User: The target is a eukaryotic cyclodeaminase/cyclohydrolase domain-containing protein, and the design is a 65-residue minibinder.

Target: MSFRTQTIEQFVSNLGAKQPTPGGGAAAAIGASIGSAAASMAAAYTQRKKDKESGAAEKAAELVQALEVEDLFQAADDDASAYADLQRTWKESDMAVDEKEKIEARALEVPTALLETCHGRIRKIQSFLPHCNKQITSDAKVGIHQLAGAARAAFQTVLVNSPPAEEKMRLQALLKEIGEIEEEMLS

Starting design: MSIEERRESLAALLRRFLRRRARSSGGSGRALSPEERIEFYVALRRARALFPSAEEFEEFRRSLR

In silico complex, binder last:
Amino acid sequence: MSFRTQTIEQFVSNLGAKQPTPGGGAAAAIGASIGSAAASMAAAYTQRKKDKESGAAEKAAELVQALEVEDLFQAADDDASAYADLQRTWKESDMAVDEKEKIEARALEVPTALLETCHGRIRKIQSFLPHCNKQITSDAKVGIHQLAGAARAAFQTVLVNSPPAEEKMRLQALLKEIGEIEEEMLS
Amino acid sequence: MSIEERRESLAALLRRFLRRRARSSGGSGRALSPEERIEFYVALRRARALFPSAEEFEEFRRSLR
């Protein structure tokens, strides 16, 4: 089943209900897709004659391609399937050790990849801001804040999946950088 | 397979993953696939299990650089 075929109301209602999916990791992925779309809209409006003459329109087109949301909708579905597989490890006493290890590793991998994607997209949007159509810079910053919230949310899913200490520290450094970027956006 | 042989095998695998992740972050070389990233975390957790203390694992981890 894919969340991308649900209405916004269906997804939000299901997220707030007492049921196993969607969960917080899927919510983080959908939030990241919203943030990416907001920034993509700001780039789409950077197509004026002066934007084409300065090269800003080319940078905007590159950003739109970098912010495609298909992988983020997949990440939401992956969160649900990773959790379903974790439940299997709790219920199936005869599961092979190798299979259990892979399922547990995937449960960590999914939110880690999401956090890294958010960080990379935040940096790309930040680099675009000097070229952005000044009338819509706020929508690019909305995108940054939504992606930052998604990164922090994804980190919560990382924490419940027993991250190795060095990986936890690495991700914390990414979140620190994200926070510094957000602080700049709020000044 | 001996503990030392398992440590050496995991060290080689982990070095490859760490180098590829570093290159991918810098924009060169292809990114690890989801399956490869899962294998990395399996390997890292197996490596941790081969050391009786966090200090000994940290020495092993530093040697991977």

How does the design sit on the target?

Expert: The binder's second helix supplies most of the interface. Its R37 and R46 form salt bridges with target E109 and E101, respectively, and its R45 hydrogen-bonds to the target backbone. Binder I38, Y41, V42 and L44 provide packing, with Y41 also hydrogen-bonding to target E167. From the flanking helices, binder R21 pairs with target E167, and binder R61 rests against target E166.

The structures and binding effects are a prediction model's presumably sensible estimates, not measurements.

User: What does the mutation R61→F do in the first round?

Expert: It is predicted to be beneficial. Where the arginine in helix 3 lies against target E166 alone, phenylalanine spreads over P164, E166 and E167. Nearby, binder E58 and R62 settle against target A165 and E166. The flat ring probably suits the proline and the carbon stems of the glutamates. This design becomes the parent, the running best on which further mutations are made.

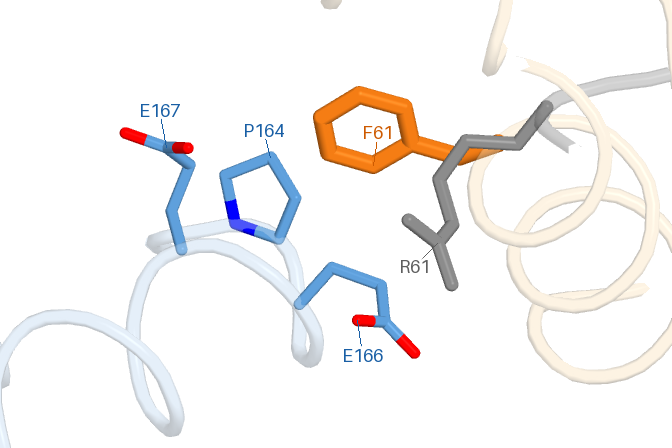
R61→F beside target P164, E166 and E167, with the old side chain gray, the new one orange and target residues blue. Dashes in these pictures mark polar contacts in a single prediction; a bond that most other predictions lack is treated as absent in the text.

User: How about R37→Q, in helix 2?

Expert: The calculation disfavors it, so the parent stays. Glutamine still touches target E109 but cannot keep arginine's salt bridge. Binder R30 picks up bridges to target E109 and E116, apparently without making up for the charge lost at position 37.

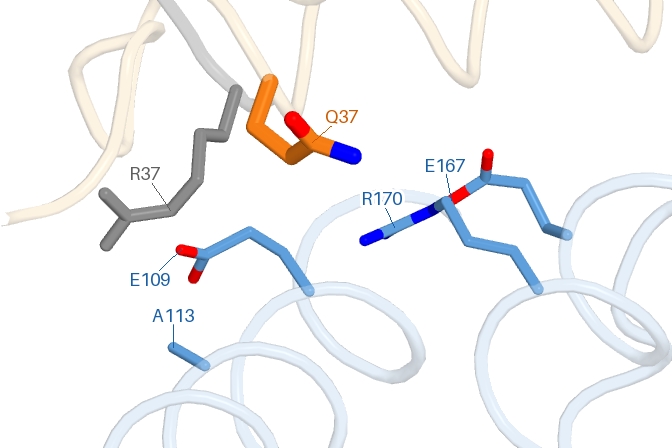
R37→Q with target E109, A113, E167 and R170.

User: And Y41→N, one turn along?

Expert: That is predicted to be strongly deleterious. Tyrosine fits against target A105, L108, E109 and E167 and hydrogen-bonds to E167. The much shorter asparagine keeps only the A105 packing and bonds to E109 instead. Losing both bulk and reach is the likely cost, and Y41 is kept.

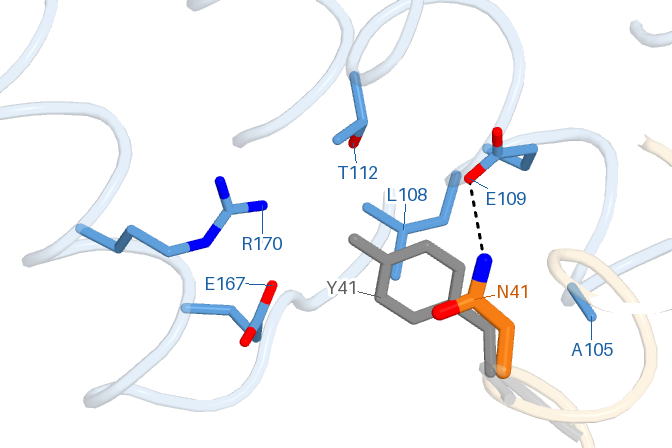
Y41→N among target A105, L108, E109 and E167.

User: What happens with R21→L, in helix 1?

Expert: It is disfavored by the calculation and dropped. Arginine bridges to target E167 while lying against the like-charged target R170, whereas leucine makes no lasting contact. This suggests that the salt bridge and packing outweigh any repulsion between the arginines.

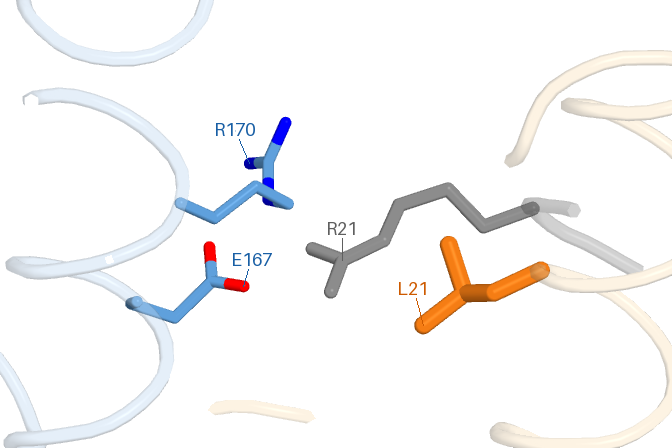
R21→L near target E167 and R170.

User: How does V42→P fare?

Expert: The calculation strongly disfavors it. Valine sits against target E101 and K102, but with proline the binder cannot be placed reliably, so there are no new contacts to interpret. Proline lacks the backbone NH that a helix relies on and may distort helix 2. Valine stays.

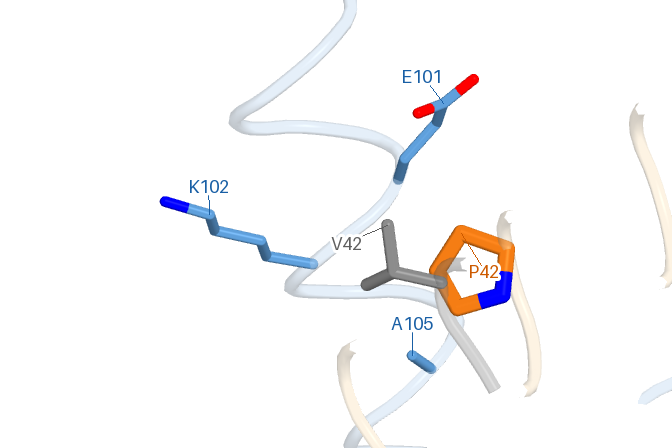
V42→P with target E101, K102 and A105.

User: What about E58→G, in helix 3?

Expert: It is predicted to be neutral, and the parent is unchanged. Glutamate leans on target A165, while glycine only grazes E166. Binder F61 loses some packing, but binder F57 reaches target E166 and binder R45 bonds to the backbone of target S162. These shifts may roughly cancel.

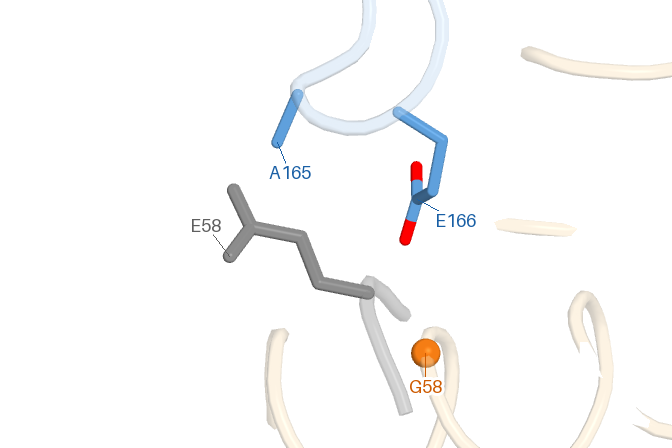
E58→G beside target A165 and E166.

User: What does Y41→H give?

Expert: A deleterious effect is predicted. Histidine preserves the packing with target A105, L108 and E109, but loses touch with E167 and hydrogen-bonds to E109 instead. The smaller ring seems to fill part of the site without spanning it, so tyrosine is retained.

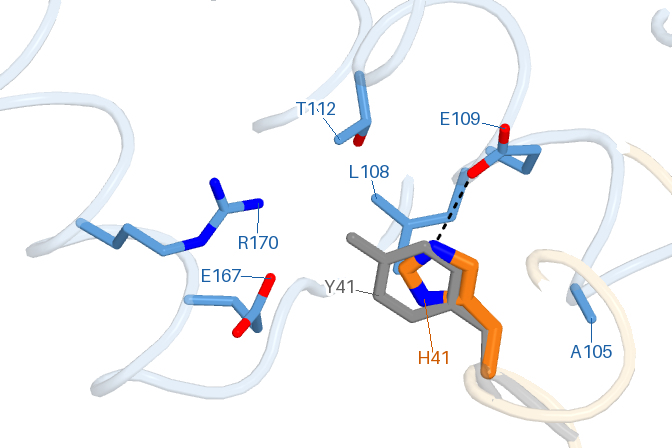
Y41→H among target A105, L108, E109 and E167.

User: And G29→N, in the loop between the first two helices?

Expert: This mutation is favored by the calculation. Glycine has no consistent partner, whereas asparagine rests on target E116 and hydrogen-bonds to it through its own backbone. Binder I38 also gains packing with target K102 and A105. Since the bond uses the backbone, the benefit may come partly from steadying a flexible loop. The new parent carries both R61→F and G29→N.

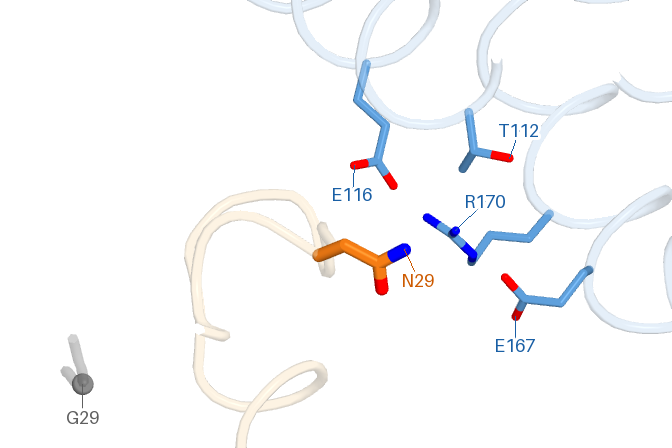
G29→N near target T112, E116, E167 and R170, with the old binder laid onto the new pose.

User: What does G27→R do in the same loop?

Expert: It is predicted to be deleterious and is left behind. Glycine just brushes target R170, and arginine finds no stable partner. Binder I38 also loses its contacts with target K102 and A105, so altering the loop may shift how helix 2 sits.

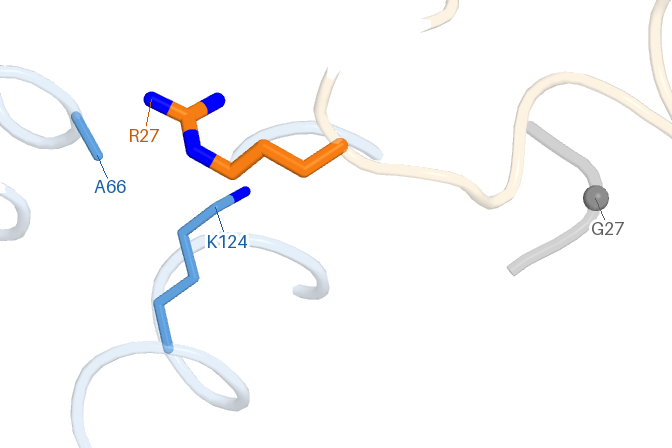
G27→R with target A66 and K124, the old binder superimposed on the new pose.

User: How does L44→F, in helix 2, turn out?

Expert: It is heavily disfavored by the calculation. Leucine meets target P164, and phenylalanine adds E166. Binder R45 trades its packing on target E104 for hydrogen bonds to the target backbone, while binder N29 loses its bond to target E116. The larger ring may push the binder out of position despite touching more residues. Leucine remains.

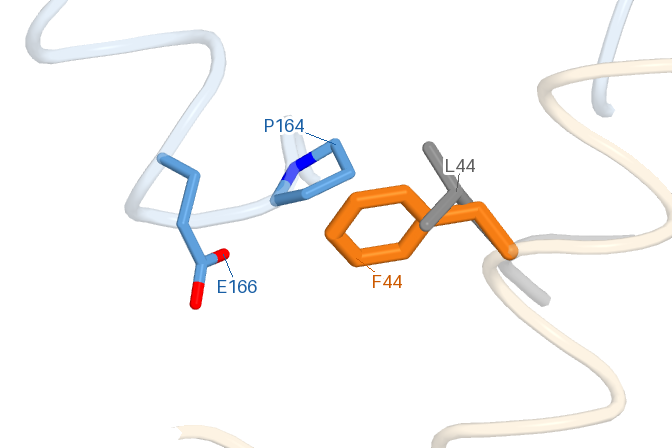
L44→F beside target P164 and E166.

User: And F57→Y, in helix 3?

Expert: The calculation disfavors this one, so F57 stays. Phenylalanine lies on target P164, but tyrosine moves over to E166 and hydrogen-bonds there. Binder N29 again loses its bond to target E116, and binder I38 leaves target A105. The new polar contact seems a poor exchange for the original fit.

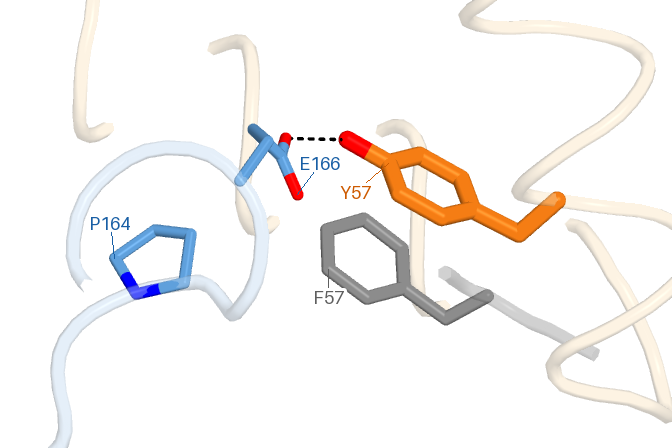
F57→Y with target P164 and E166.

User: What is the outcome of R46→Y?

Expert: It is predicted to be strongly deleterious. This helix 2 arginine forms salt bridges with target D98 and E101. Tyrosine hydrogen-bonds to D98 and still touches E101, but a neutral ring presumably serves this acidic patch poorly, even with binder R45 now bridging to E101. Binder L44 also comes away from target P164. The parent keeps R46.

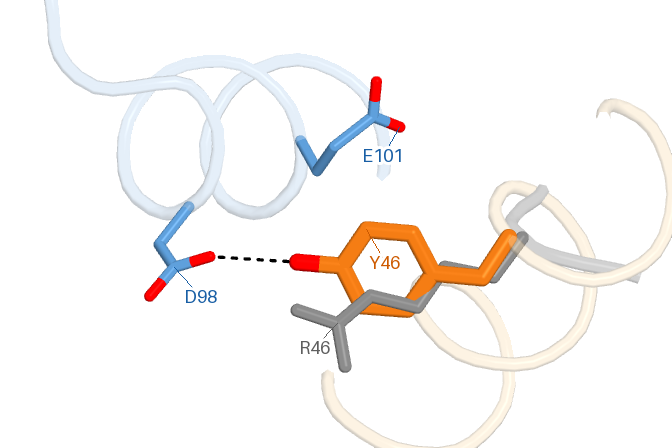
R46→Y next to target D98 and E101.

User: Back in helix 1, what about R21→I?

Expert: The calculation disfavors it by a wide margin. Isoleucine makes no sustained contact, giving up the salt bridge to target E167 and the packing on R170. Binder N29 switches its hydrogen bonding from target E116 to E167, and binder F57 leaves target P164, suggesting a disturbance across the interface. The mutation is discarded.

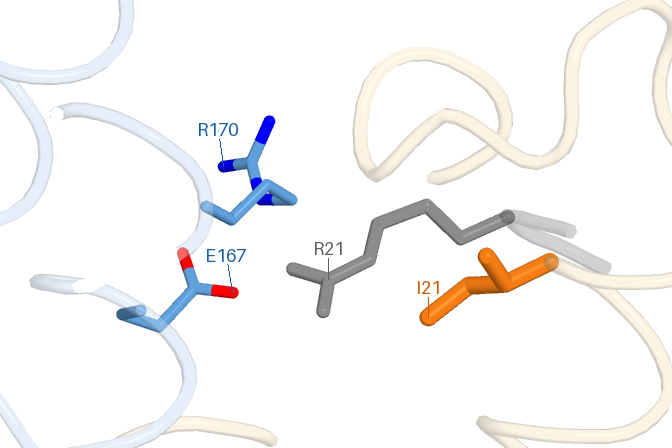
R21→I near target E167 and R170.

User: And the smaller R21→A?

Expert: This too is predicted to be strongly deleterious, so R21 stays. Alanine holds none of arginine's contacts, and binder N29 loses its bond to target E116. Leucine, isoleucine and alanine all forfeit the bridge to target E167, which points to lost charge and reach more than crowding. Leucine's milder penalty comes on an earlier parent, so the sizes are not directly comparable.

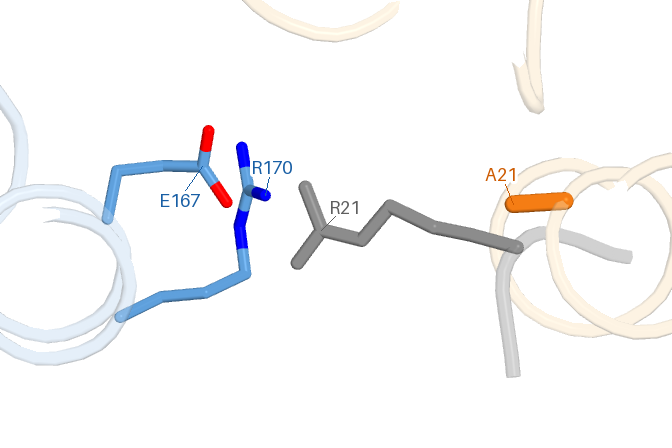
R21→A with target E167 and R170.

User: What does Y41→F do?

Expert: It is strongly disfavored by the calculation. The ring still lies against target A105, L108 and E109 and adds T112, but without the hydroxyl it loses E167. Every replacement tried here gives up that hydrogen bond, which argues for its importance. Histidine may suffer less because it offers both a ring and a polar group. Y41 is kept.

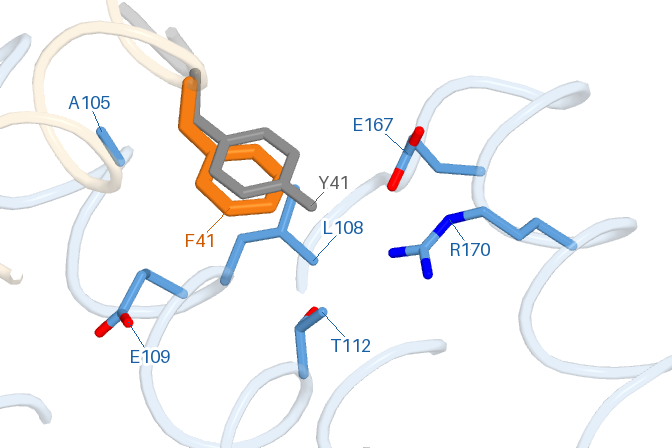
Y41→F among target A105, L108, E109, T112 and E167.

User: How does the loop mutation S28→K fare?

Expert: It is predicted to be deleterious and is not adopted. Serine tucks against target E116, while lysine only skims target Q65. Binder N29 loses its bond to target E116, and binder I38 parts from target K102 and A105. The long side chain probably rearranges the loop.

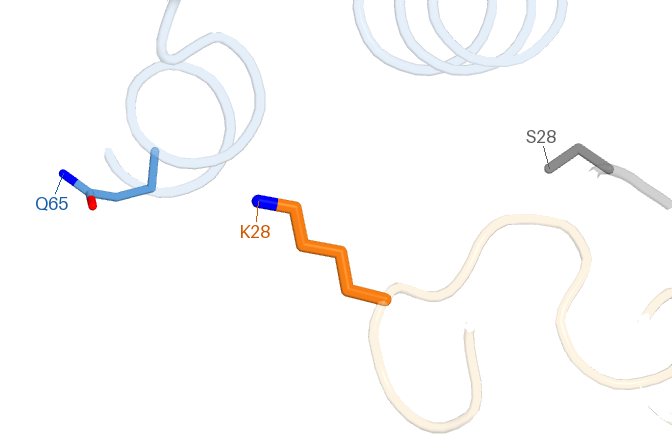
S28→K near target Q65, with the old binder overlaid on the new pose.

User: What about N29→F?

Expert: The calculation disfavors it, leaving N29 in place. Phenylalanine hardly reaches target E116, and the backbone hydrogen bond disappears, as does the bond from binder Y41 to target E167. Simply replacing the original glycine thus seems insufficient: the side chain must also suit the loop's shape.

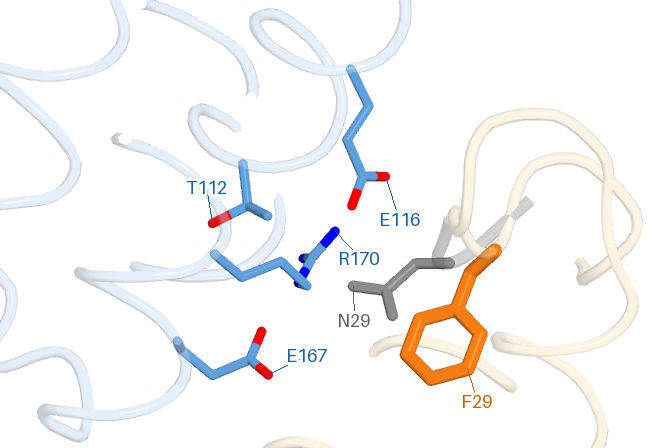
N29→F with target T112, E116, E167 and R170.

User: And S28→E?

Expert: Its predicted effect is deleterious, and the parent stands. Glutamate forms a salt bridge with target K124 but abandons serine's contact with target E116. Binder N29 and I38 suffer the same losses as with lysine. Similar results from opposite charges suggest that size or loop geometry is what matters here.

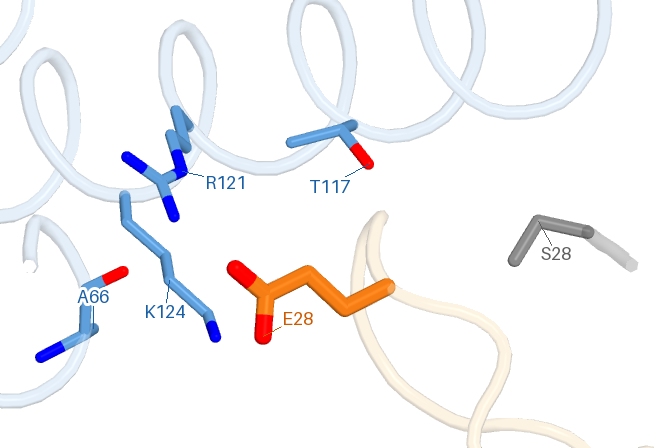
S28→E with target A66, T117, R121 and K124, the old binder laid onto the new pose.

User: Which design comes out best overall?

Expert: The parent carrying R61→F and G29→N, which the calculation strongly favors over the start and models with a confident interface.

Final design: MSIEERRESLAALLRRFLRRRARSSGGSNRALSPEERIEFYVALRRARALFPSAEEFEEFFRSLR

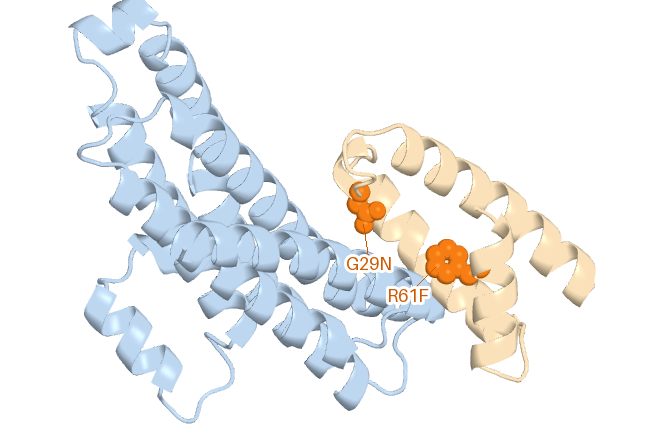
The whole final complex, with the target pale blue, the binder pale orange and the side chains from G29→N and R61→F as orange spheres.

User: What does this target want from a binder?

Expert: The predictions favor positive charges placed against specific acids on the target: binder R21 at E167, R37 at E109, and R46 at D98 and E101. In the middle they favor tyrosine at binder position 41, with its ring on target A105, L108 and E109 and its hydroxyl reaching E167. Binder I38 and V42 supply the neighboring packing.

Around target P164, the modelled preference is for closely fitted nonpolar side chains: leucine at binder position 44 and phenylalanine at 57 and 61. Position 58 appears more tolerant. In the binder loop, G27, S28 and N29 are preferred, probably because they let it settle against target E116.

The predictions argue against neutralizing those arginines, trimming the tyrosine, putting proline in helix 2, enlarging position 44, adding a hydroxyl at 57 or placing long or bulky side chains at 27 to 29. They also caution against gaining a hydrogen bond or salt bridge at the expense of the surrounding fit.